Target, a DUF4440 domain-containing protein from Pseudomonadota: MHEDERQIRDLVESWFSASKSGDFVKILDLIAEDAIFSVTGQPPFGKNAFAAGLQFLRGVAVDGSYEIAEIKVLGDWAFMRNAVRVTMTPPGGAEKRMRGHTLTILRKDEGRWRVARDSNVMGEI

Starting minibinder: SSSSSLSDEDPVEYFLFATRGIAAYENGNHELLDELAKNVKLHTLDAMEERIDSAPDFDNPELREEMKEFIREMKERAEREKQ

Predicted structure:
Amino acid sequence: MHEDERQIRDLVESWFSASKSGDFVKILDLIAEDAIFSVTGQPPFGKNAFAAGLQFLRGVAVDGSYEIAEIKVLGDWAFMRNAVRVTMTPPGGAEKRMRGHTLTILRKDEGRWRVARDSNVMGEI
Amino acid sequence: SSSSSLSDEDPVEYFLFATRGIAAYENGNHELLDELAKNVKLHTLDAMEERIDSAPDFDNPELREEMKEFIREMKERAEREKQ
Repeated sequence: MHEDERQIRDLVESWFSASKSGDFVKILDLIAEDAIFSVTGQPPFGKNAFAAGLQFLRGVAVDGSYEIAEIKVLGDWAFMRNAVRVTMTPPGGAEKRMRGHTLTILRKDEGRWRVARDSNVMGEI
Repeated sequence: SSSSSLSDEDPVEYFLFATRGIAAYENGNHELLDELAKNVKLHTLDAMEERIDSAPDFDNPELREEMKEFIREMKERAEREKQ
């Protein structure tokens, strides 16, 4: 396994681990400053808007799993296909279960891989 | 029933509202801001504002201020929808 591919797999693990522990600073550190997110039913949004949304997930219990289907490294760029499952449980509220697929573009900046583009198709199970 | 059924409000929906709203606010997308204001309740906006104000470790003061301005603008737009 190439070092770049290993670092990208570690990034995904760090993302899920930080999500489970509610470490939003760590999640945001995995995202490029010029990142763009696309999700079903919404216009694309940037890192600043993503960070704003995260403030409303404080206290929500997050769990999940993932299966990386493909990683291709192309110099300082890479793409990844990932199948993800996420559960979110607000305090005193009902568990919400979601699953989906992502296509993620990553960029290596100053020796570190970060999410640069993410297209996400998620649905409630 | 009306706004008294807020116990069903979902943090994911707040996340999606905030991501859509802040993106629209930053891009000057007035049409989307009006659409969001039409469907949001004033007490929901009050709750979101209180959540932002009570976060003592908000470690991005510029974002915090932008979120407060966004909510203030949404309140104004939502009030205009009542007229």

Every structure and outcome here is a computed prediction, with nothing measured in the lab.

## Design 1: Thr19, Leu32 and Leu63

The binder mutations p.Thr19Phe, p.Leu32Tyr and p.Leu63Tyr together rank far worse than the parent, here the starting sequence. Thr19 originally hydrogen-bonds to target Gln42, Leu32 rests against target Pro43, and Leu63 meets target Asn48, Ala51 and Ala52. The mutant cannot be placed reliably, so crowding by the new rings is only a guess.

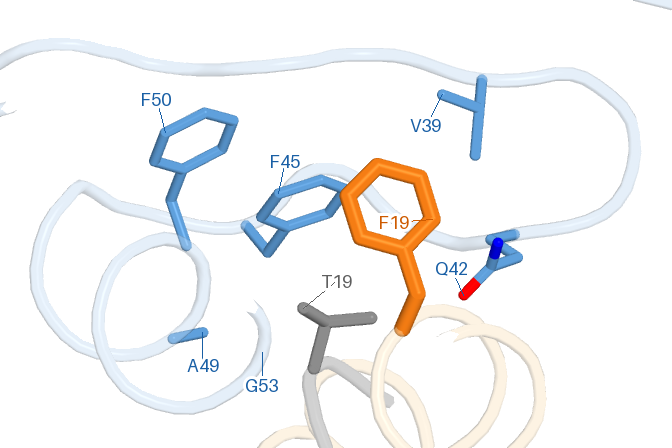
p.Thr19Phe near target Gln42 and Phe45, with the old side chain gray, the new one orange and target residues blue. These views use one predicted model apiece and draw its polar contacts as dashes; some don't hold up in repeat predictions, and the text doesn't count them.

## Design 2: Asp10, Arg20 and Met67

Combining p.Asp10Phe, p.Arg20Gln and p.Met67Gly also ranks far worse. Phe10 touches target Pro90 and Lys96 but cannot replace aspartate's salt bridge to the lysine. Gln20 still reaches target Gln42, while glycine gives up Met67's contacts with target Ala52, Gln55 and Phe56. Either loss could matter.

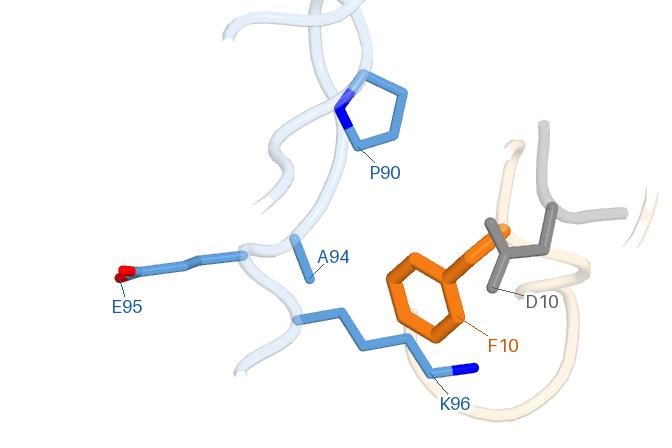
p.Asp10Phe beside target Pro90 and Lys96.

## Design 3: Leu16

On its own, p.Leu16Arg ranks better and becomes the parent. Both side chains in this first-helix position only graze target Gln42, though binder Glu26 gains contact with target Asn48. The contacts offer no clear explanation.

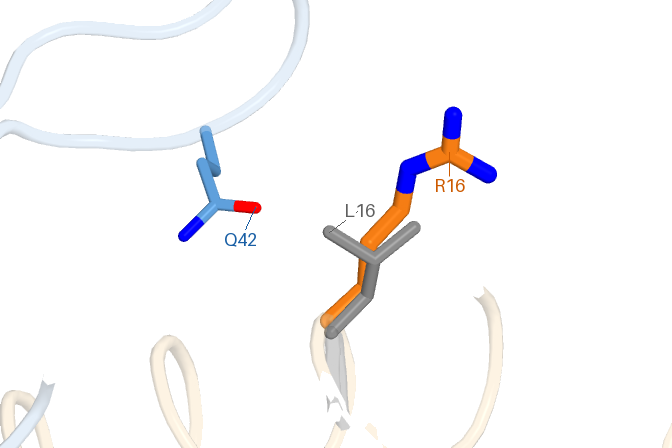
p.Leu16Arg near target Gln42.

## Design 4: Pro11, Arg20 and Arg51

With p.Pro11Asn, p.Arg20Tyr and p.Arg51Gln, the design ranks far worse. In the parent, Pro11 nestles against target Val60 and Pro90, Arg20 meets target Gln42, and Arg51 lies against target Phe56 and hydrogen-bonds to its backbone. No dependable binding arrangement emerges for the mutant, leaving the cause open.

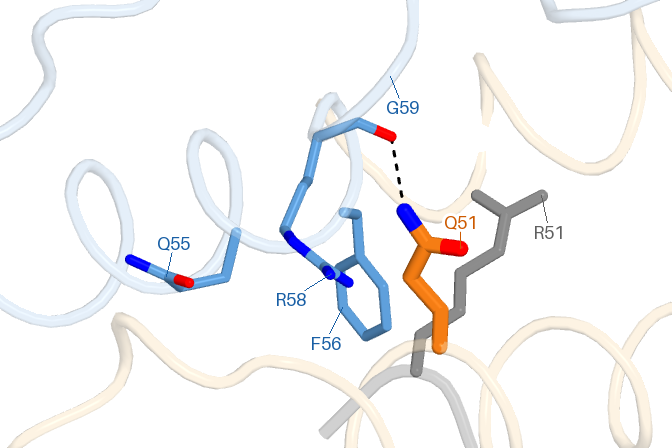
p.Arg51Gln near target Phe56 and Arg58.

## Design 5: Glu9, Tyr14 and Leu63

The set p.Glu9Gln, p.Tyr14Met and p.Leu63His ranks far worse. Position 9 stays off the interface, and Met14 keeps tyrosine's contact with target Phe56. His63 trades leucine's contacts with target Ala51 and Ala52 for a hydrogen bond to target Asn48, possibly a poor exchange beside those nonpolar methyl groups.

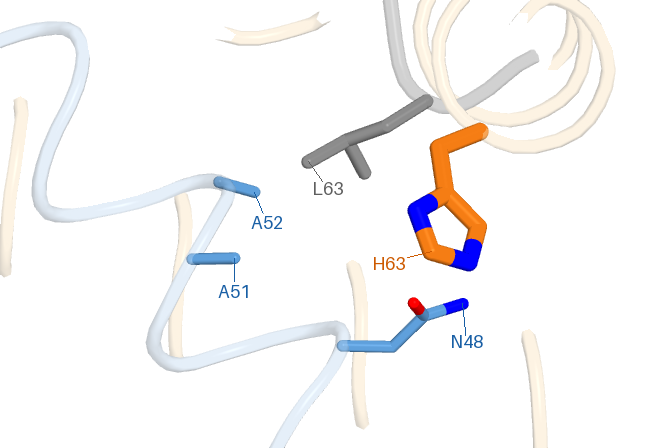
p.Leu63His beside target Asn48, Ala51 and Ala52.

## Design 6: Ile22, Ile52 and Ser54

Together, p.Ile22Leu, p.Ile52Val and p.Ser54Glu rank worse. Leu22 keeps target Ala49 but loses target Ala52, and the shorter Val52 only brushes target Phe56. Glu54 hydrogen-bonds to target Arg58, as serine does, now through its backbone. Looser hydrophobic packing is a plausible cost.

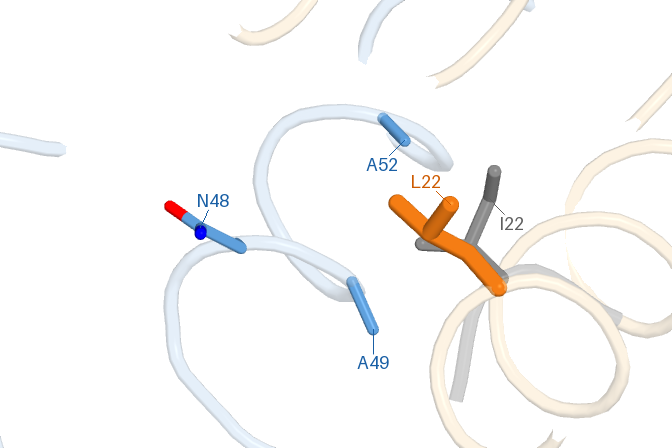
p.Ile22Leu near target Ala49 and Ala52.

## Design 7: Pro11, Met48 and Ile52

A design carrying p.Pro11Asp, p.Met48Ile and p.Ile52Trp ranks worse. Asp11 retains target Val60 but loses target Pro90, and the neighboring binder residues Asp10 and Val12 lose their salt bridge and packing with target Lys96. Ile48 still meets target Phe56, whereas Trp52 moves from that ring to target Ala52 and Gln55. A charge may sit poorly in proline's nonpolar niche.

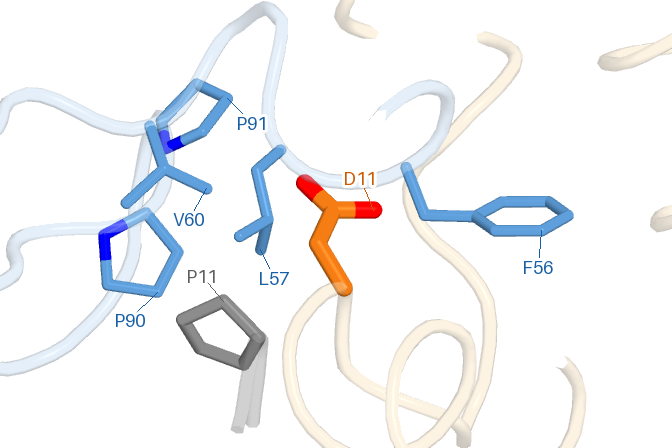
p.Pro11Asp near target Val60 and Pro90.

## Design 8: Leu6

With p.Leu6Val the ranking is about the same, and the parent stays. Neither side chain in this N-terminal loop holds a lasting contact with the target, which may explain the indifference.

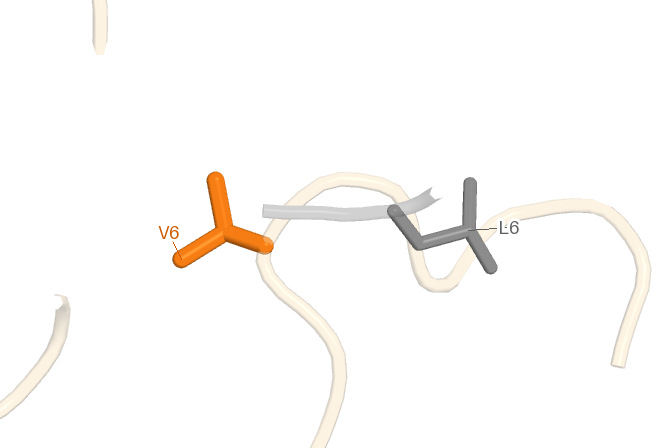
p.Leu6Val, with the old binder overlaid on the new pose and no target residue close enough to draw.

## Design 9: Phe15, Ala18, Arg51 and Asn60

The combination of p.Phe15Ile, p.Ala18Ile, p.Arg51Phe and p.Asn60Tyr ranks worse. Phe15 spans target Phe50, Gly53, Leu54 and Leu57, but isoleucine reaches only Gly53 and Leu57. Phe51 stays against target Phe56 without arginine's hydrogen bonds. New contacts from Ile18 to target Ala52 and from Tyr60 to target Leu28 apparently do not compensate.

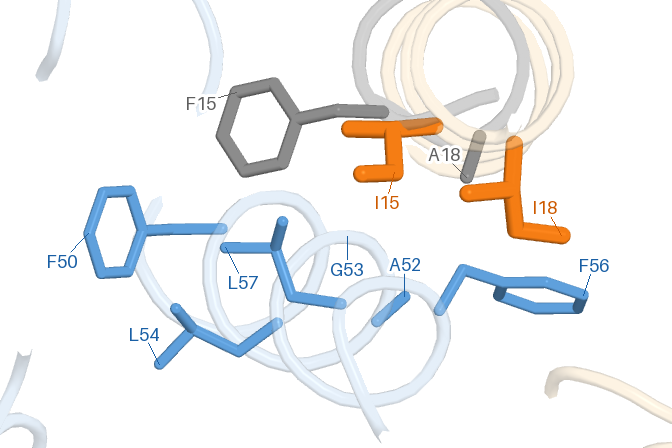
p.Phe15Ile and p.Ala18Ile near target Phe50, Gly53, Phe56 and Leu57.

## Design 10: Arg20

The single mutation p.Arg20Leu ranks worse. Leucine touches target Pro43 in place of Gln42, although binder Arg16 moves in against that glutamine. The result suggests that a polar side chain suits this spot beside the Gln42 amide.

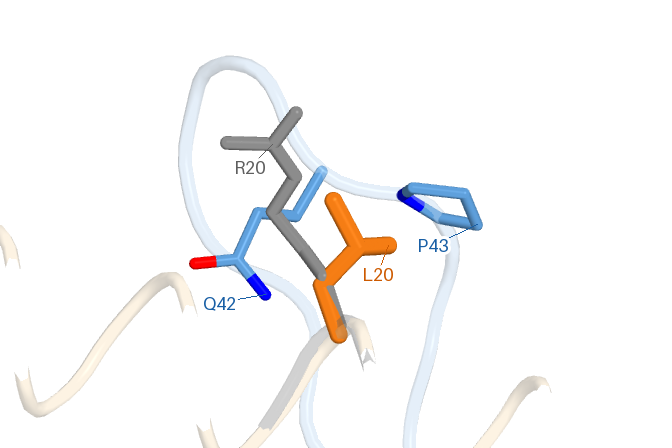
p.Arg20Leu beside target Gln42 and Pro43.

## Design 11: Glu26

Reversing a charge with p.Glu26Lys ranks far worse. Glutamate lies against target Asn48 and hydrogen-bonds to it, while lysine hardly reaches it. As the only mutation, this shows that position 26 matters, probably because a carboxylate can accept a hydrogen bond from the amide and lysine cannot.

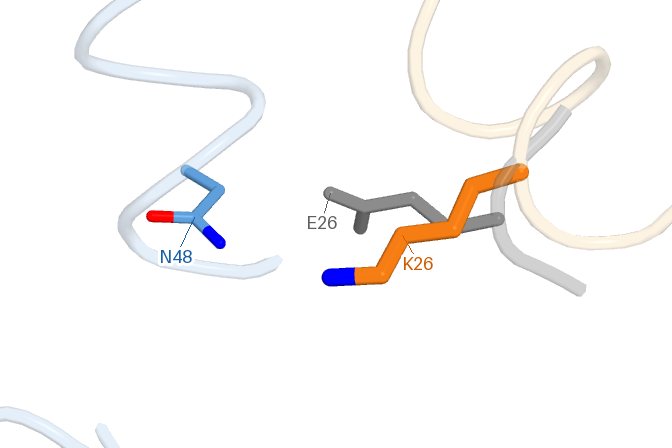
p.Glu26Lys beside target Asn48.

## Design 12: Asp10, Ala18, Ala23 and Leu63

Introducing p.Asp10Phe, p.Ala18Gly, p.Ala23Leu and p.Leu63Tyr ranks far worse. Phe10 again forfeits the salt bridge to target Lys96. Gly18 loosens contact with target Phe56, and Leu23 only skims target Phe45, where alanine fits closely. Tyr63 adds hydrogen bonds to the backbone of target Asn48 and Ala52, but binder Glu26 loses Asn48, a potentially costly trade.

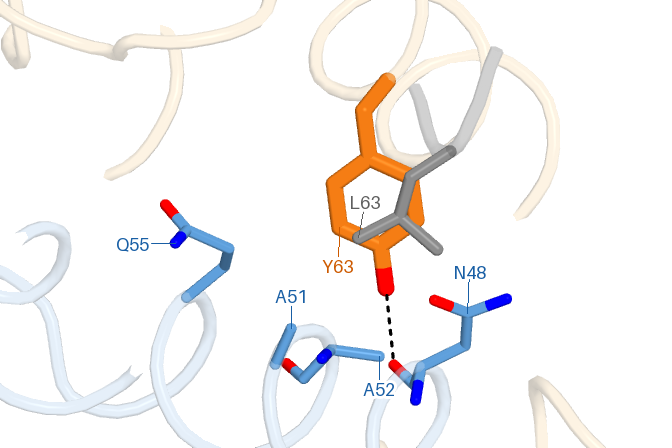
p.Leu63Tyr near target Asn48, Ala51 and Ala52.

## Design 13: Val12, Arg20, Glu66 and Glu79

The mutations p.Val12Leu, p.Arg20Thr, p.Glu66Gln and p.Glu79Arg rank better, and all pass into the new parent. Leu12 leaves target Lys96 for Met88 and Met98, natural partners for a hydrophobic side chain. Thr20 adds a hydrogen bond to target Gln42 and touches target Pro43. Gln66 preserves the hydrogen bond to target Asn48, and position 79 remains off the interface. Leu12 and Thr20 look like the contributors, but neither is tested alone.

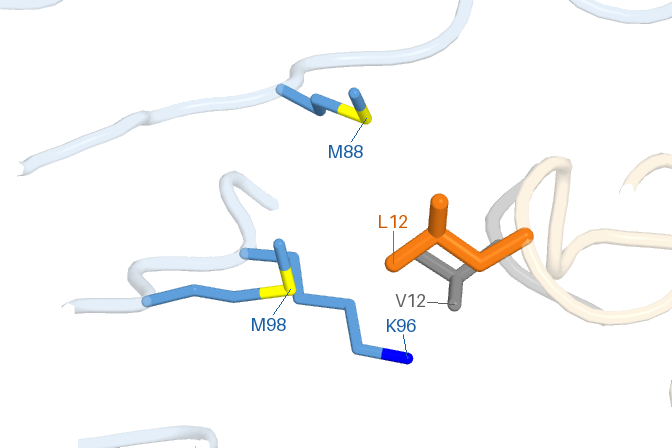
p.Val12Leu near target Met88, Lys96 and Met98.

## Design 14: Ile22, Ile52, Ala55 and Phe58

Against this parent, p.Ile22Asn, p.Ile52Met, p.Ala55Leu and p.Phe58Val rank far worse. The polar Asn22 loses target Ala52, and Val58 cannot reach target Gln55 as phenylalanine does. Met52 keeps target Phe56, while Leu55 gains target Gln55 and Arg58. The losses along the target helix seem to dominate.

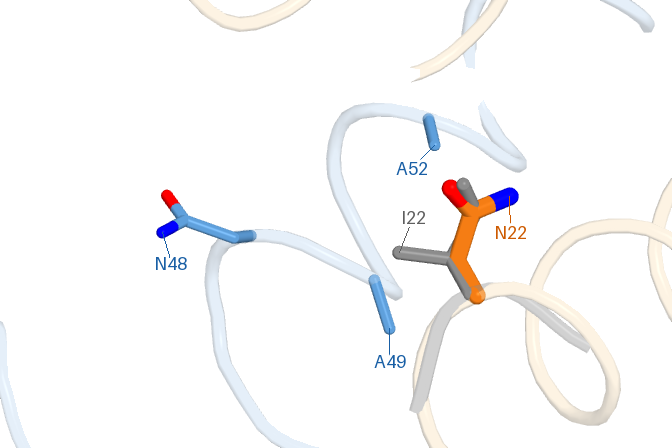
p.Ile22Asn near target Ala49 and Ala52.

## Design 15: Phe15, Ile22 and Phe58

The trio p.Phe15Trp, p.Ile22Arg and p.Phe58Glu ranks worse. Trp15 keeps phenylalanine's partners and adds target Phe45. Arg22 still touches target Ala49 and Ala52, but brings a charge to a nonpolar patch. Glu58 and binder Met67 both lose target Gln55, and binder Gln66 loses its bond to target Asn48, so tryptophan need not be the problem.

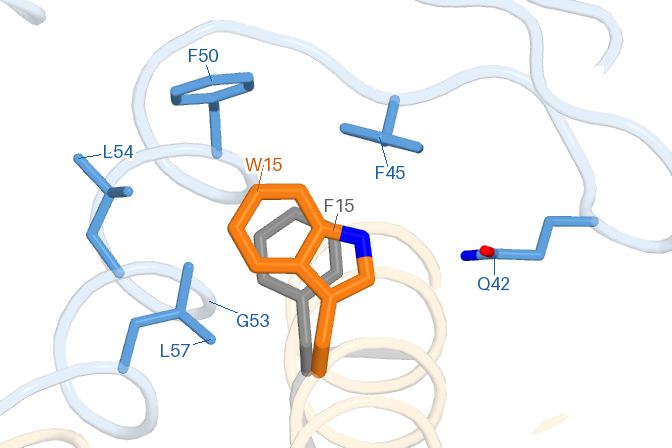
p.Phe15Trp among target Phe45, Phe50, Leu54 and Leu57.

## Design 16: Pro11, Leu32 and Phe58

Applying p.Pro11Leu, p.Leu32Phe and p.Phe58Gln gives a design that ranks worse. Leu11 keeps target Pro90 but loses target Val60, while Phe32 makes firmer contact with target Pro43. Gln58 and binder Met67 both let go of target Gln55. That loss accompanies each replacement of Phe58, suggesting the ring helps organize this corner.

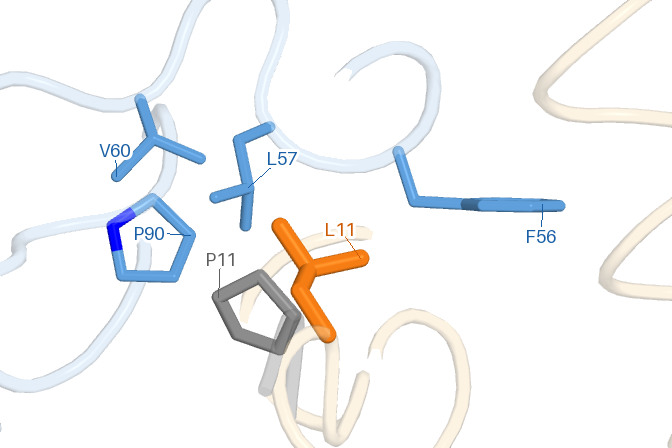
p.Pro11Leu near target Val60 and Pro90.

## Design 17: Phe15, Glu26, Arg51 and Gln66

With p.Phe15Tyr, p.Glu26Asp, p.Arg51Met and p.Gln66Ala, the binder ranks worse. Tyr15 loses target Leu54, and Met51 touches target Phe56 without bonding to its backbone. Asp26 and Ala66 both give up hydrogen bonds to target Asn48. Aspartate keeps glutamate's charge, so reach appears to matter too.

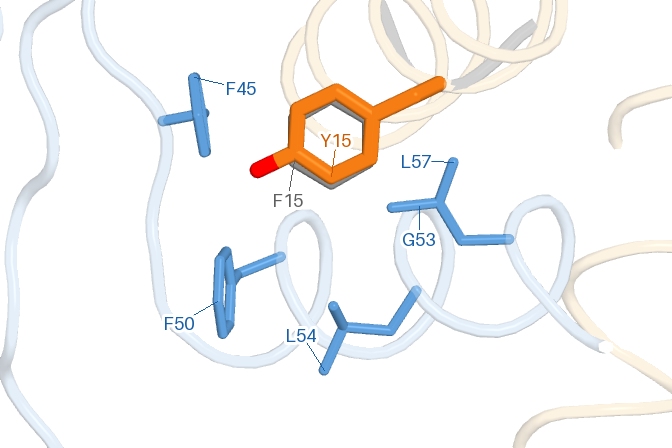
p.Phe15Tyr near target Phe50, Leu54 and Leu57.

## Design 18: Tyr14, Ala18 and Ile22

Combined, p.Tyr14Leu, p.Ala18Met and p.Ile22Met rank better and are kept. Leu14 holds on to target Phe56, Met18 extends from that ring to target Ala52 and Gly53, and Met22 retains target Ala49 and Ala52. Binder Leu6 now reaches target Phe56 too. Flexible methionines may mold well to this shallow surface, though the credit cannot be divided.

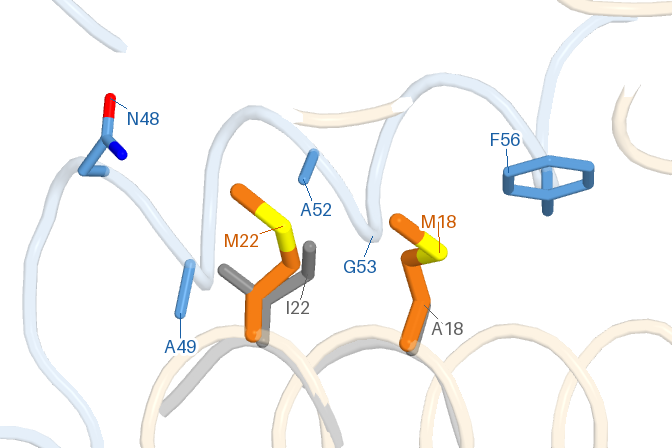
p.Ala18Met and p.Ile22Met beside target Ala49, Ala52, Gly53 and Phe56.

## What the target wants

The best design carries the mutations of designs 3, 13 and 18. It ranks far better than the start, with a confidently predicted interface.

Final sequence: SSSSSLSDEDPLELFRFMTTGMAAYENGNHELLDELAKNVKLHTLDAMEERIDSAPDFDNPELREQMKEFIREMKERARREKQ

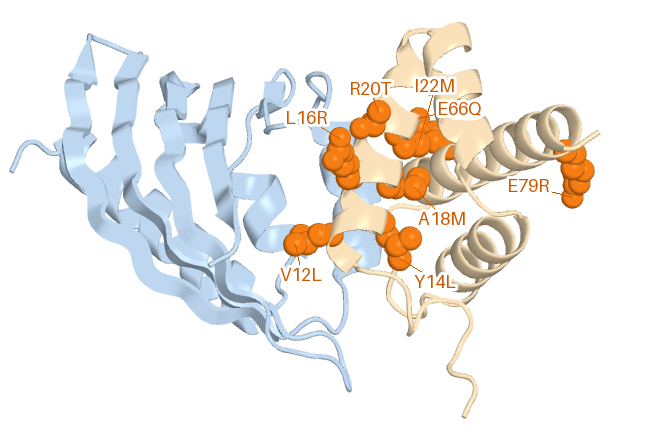
The final complex, with the target pale blue, the binder pale orange and side chains that differ from the start as orange spheres.

The predictions favor hydrophobic cover over the target helix from Ala49 to Leu57. Binder Phe15 fits between target Phe50 and Leu57, Met18 and Met22 cover the helix's small residues, and Leu14, Met48, Ile52 and Met67 gather around target Phe56. Nearby, the favored design keeps Leu63 against target Ala51 and Ala52, Phe58 against target Gln55 and a small Ala23 against target Phe45. At the start of the first helix, Pro11 meets target Val60 and Pro90, and Leu12 meets target Met88 and Met98.

Around this core, the models prefer polar partners: Glu26 and Gln66 for target Asn48, Arg16, Thr19 and Thr20 for target Gln42, and Asp10 for target Lys96. The clearest things to avoid are lysine at binder position 26 and leucine at 20, each tested alone. Combined mutations also argue, less firmly, against replacing Pro11 or Phe58, shrinking Phe15 or Met67, or putting polar side chains at 22.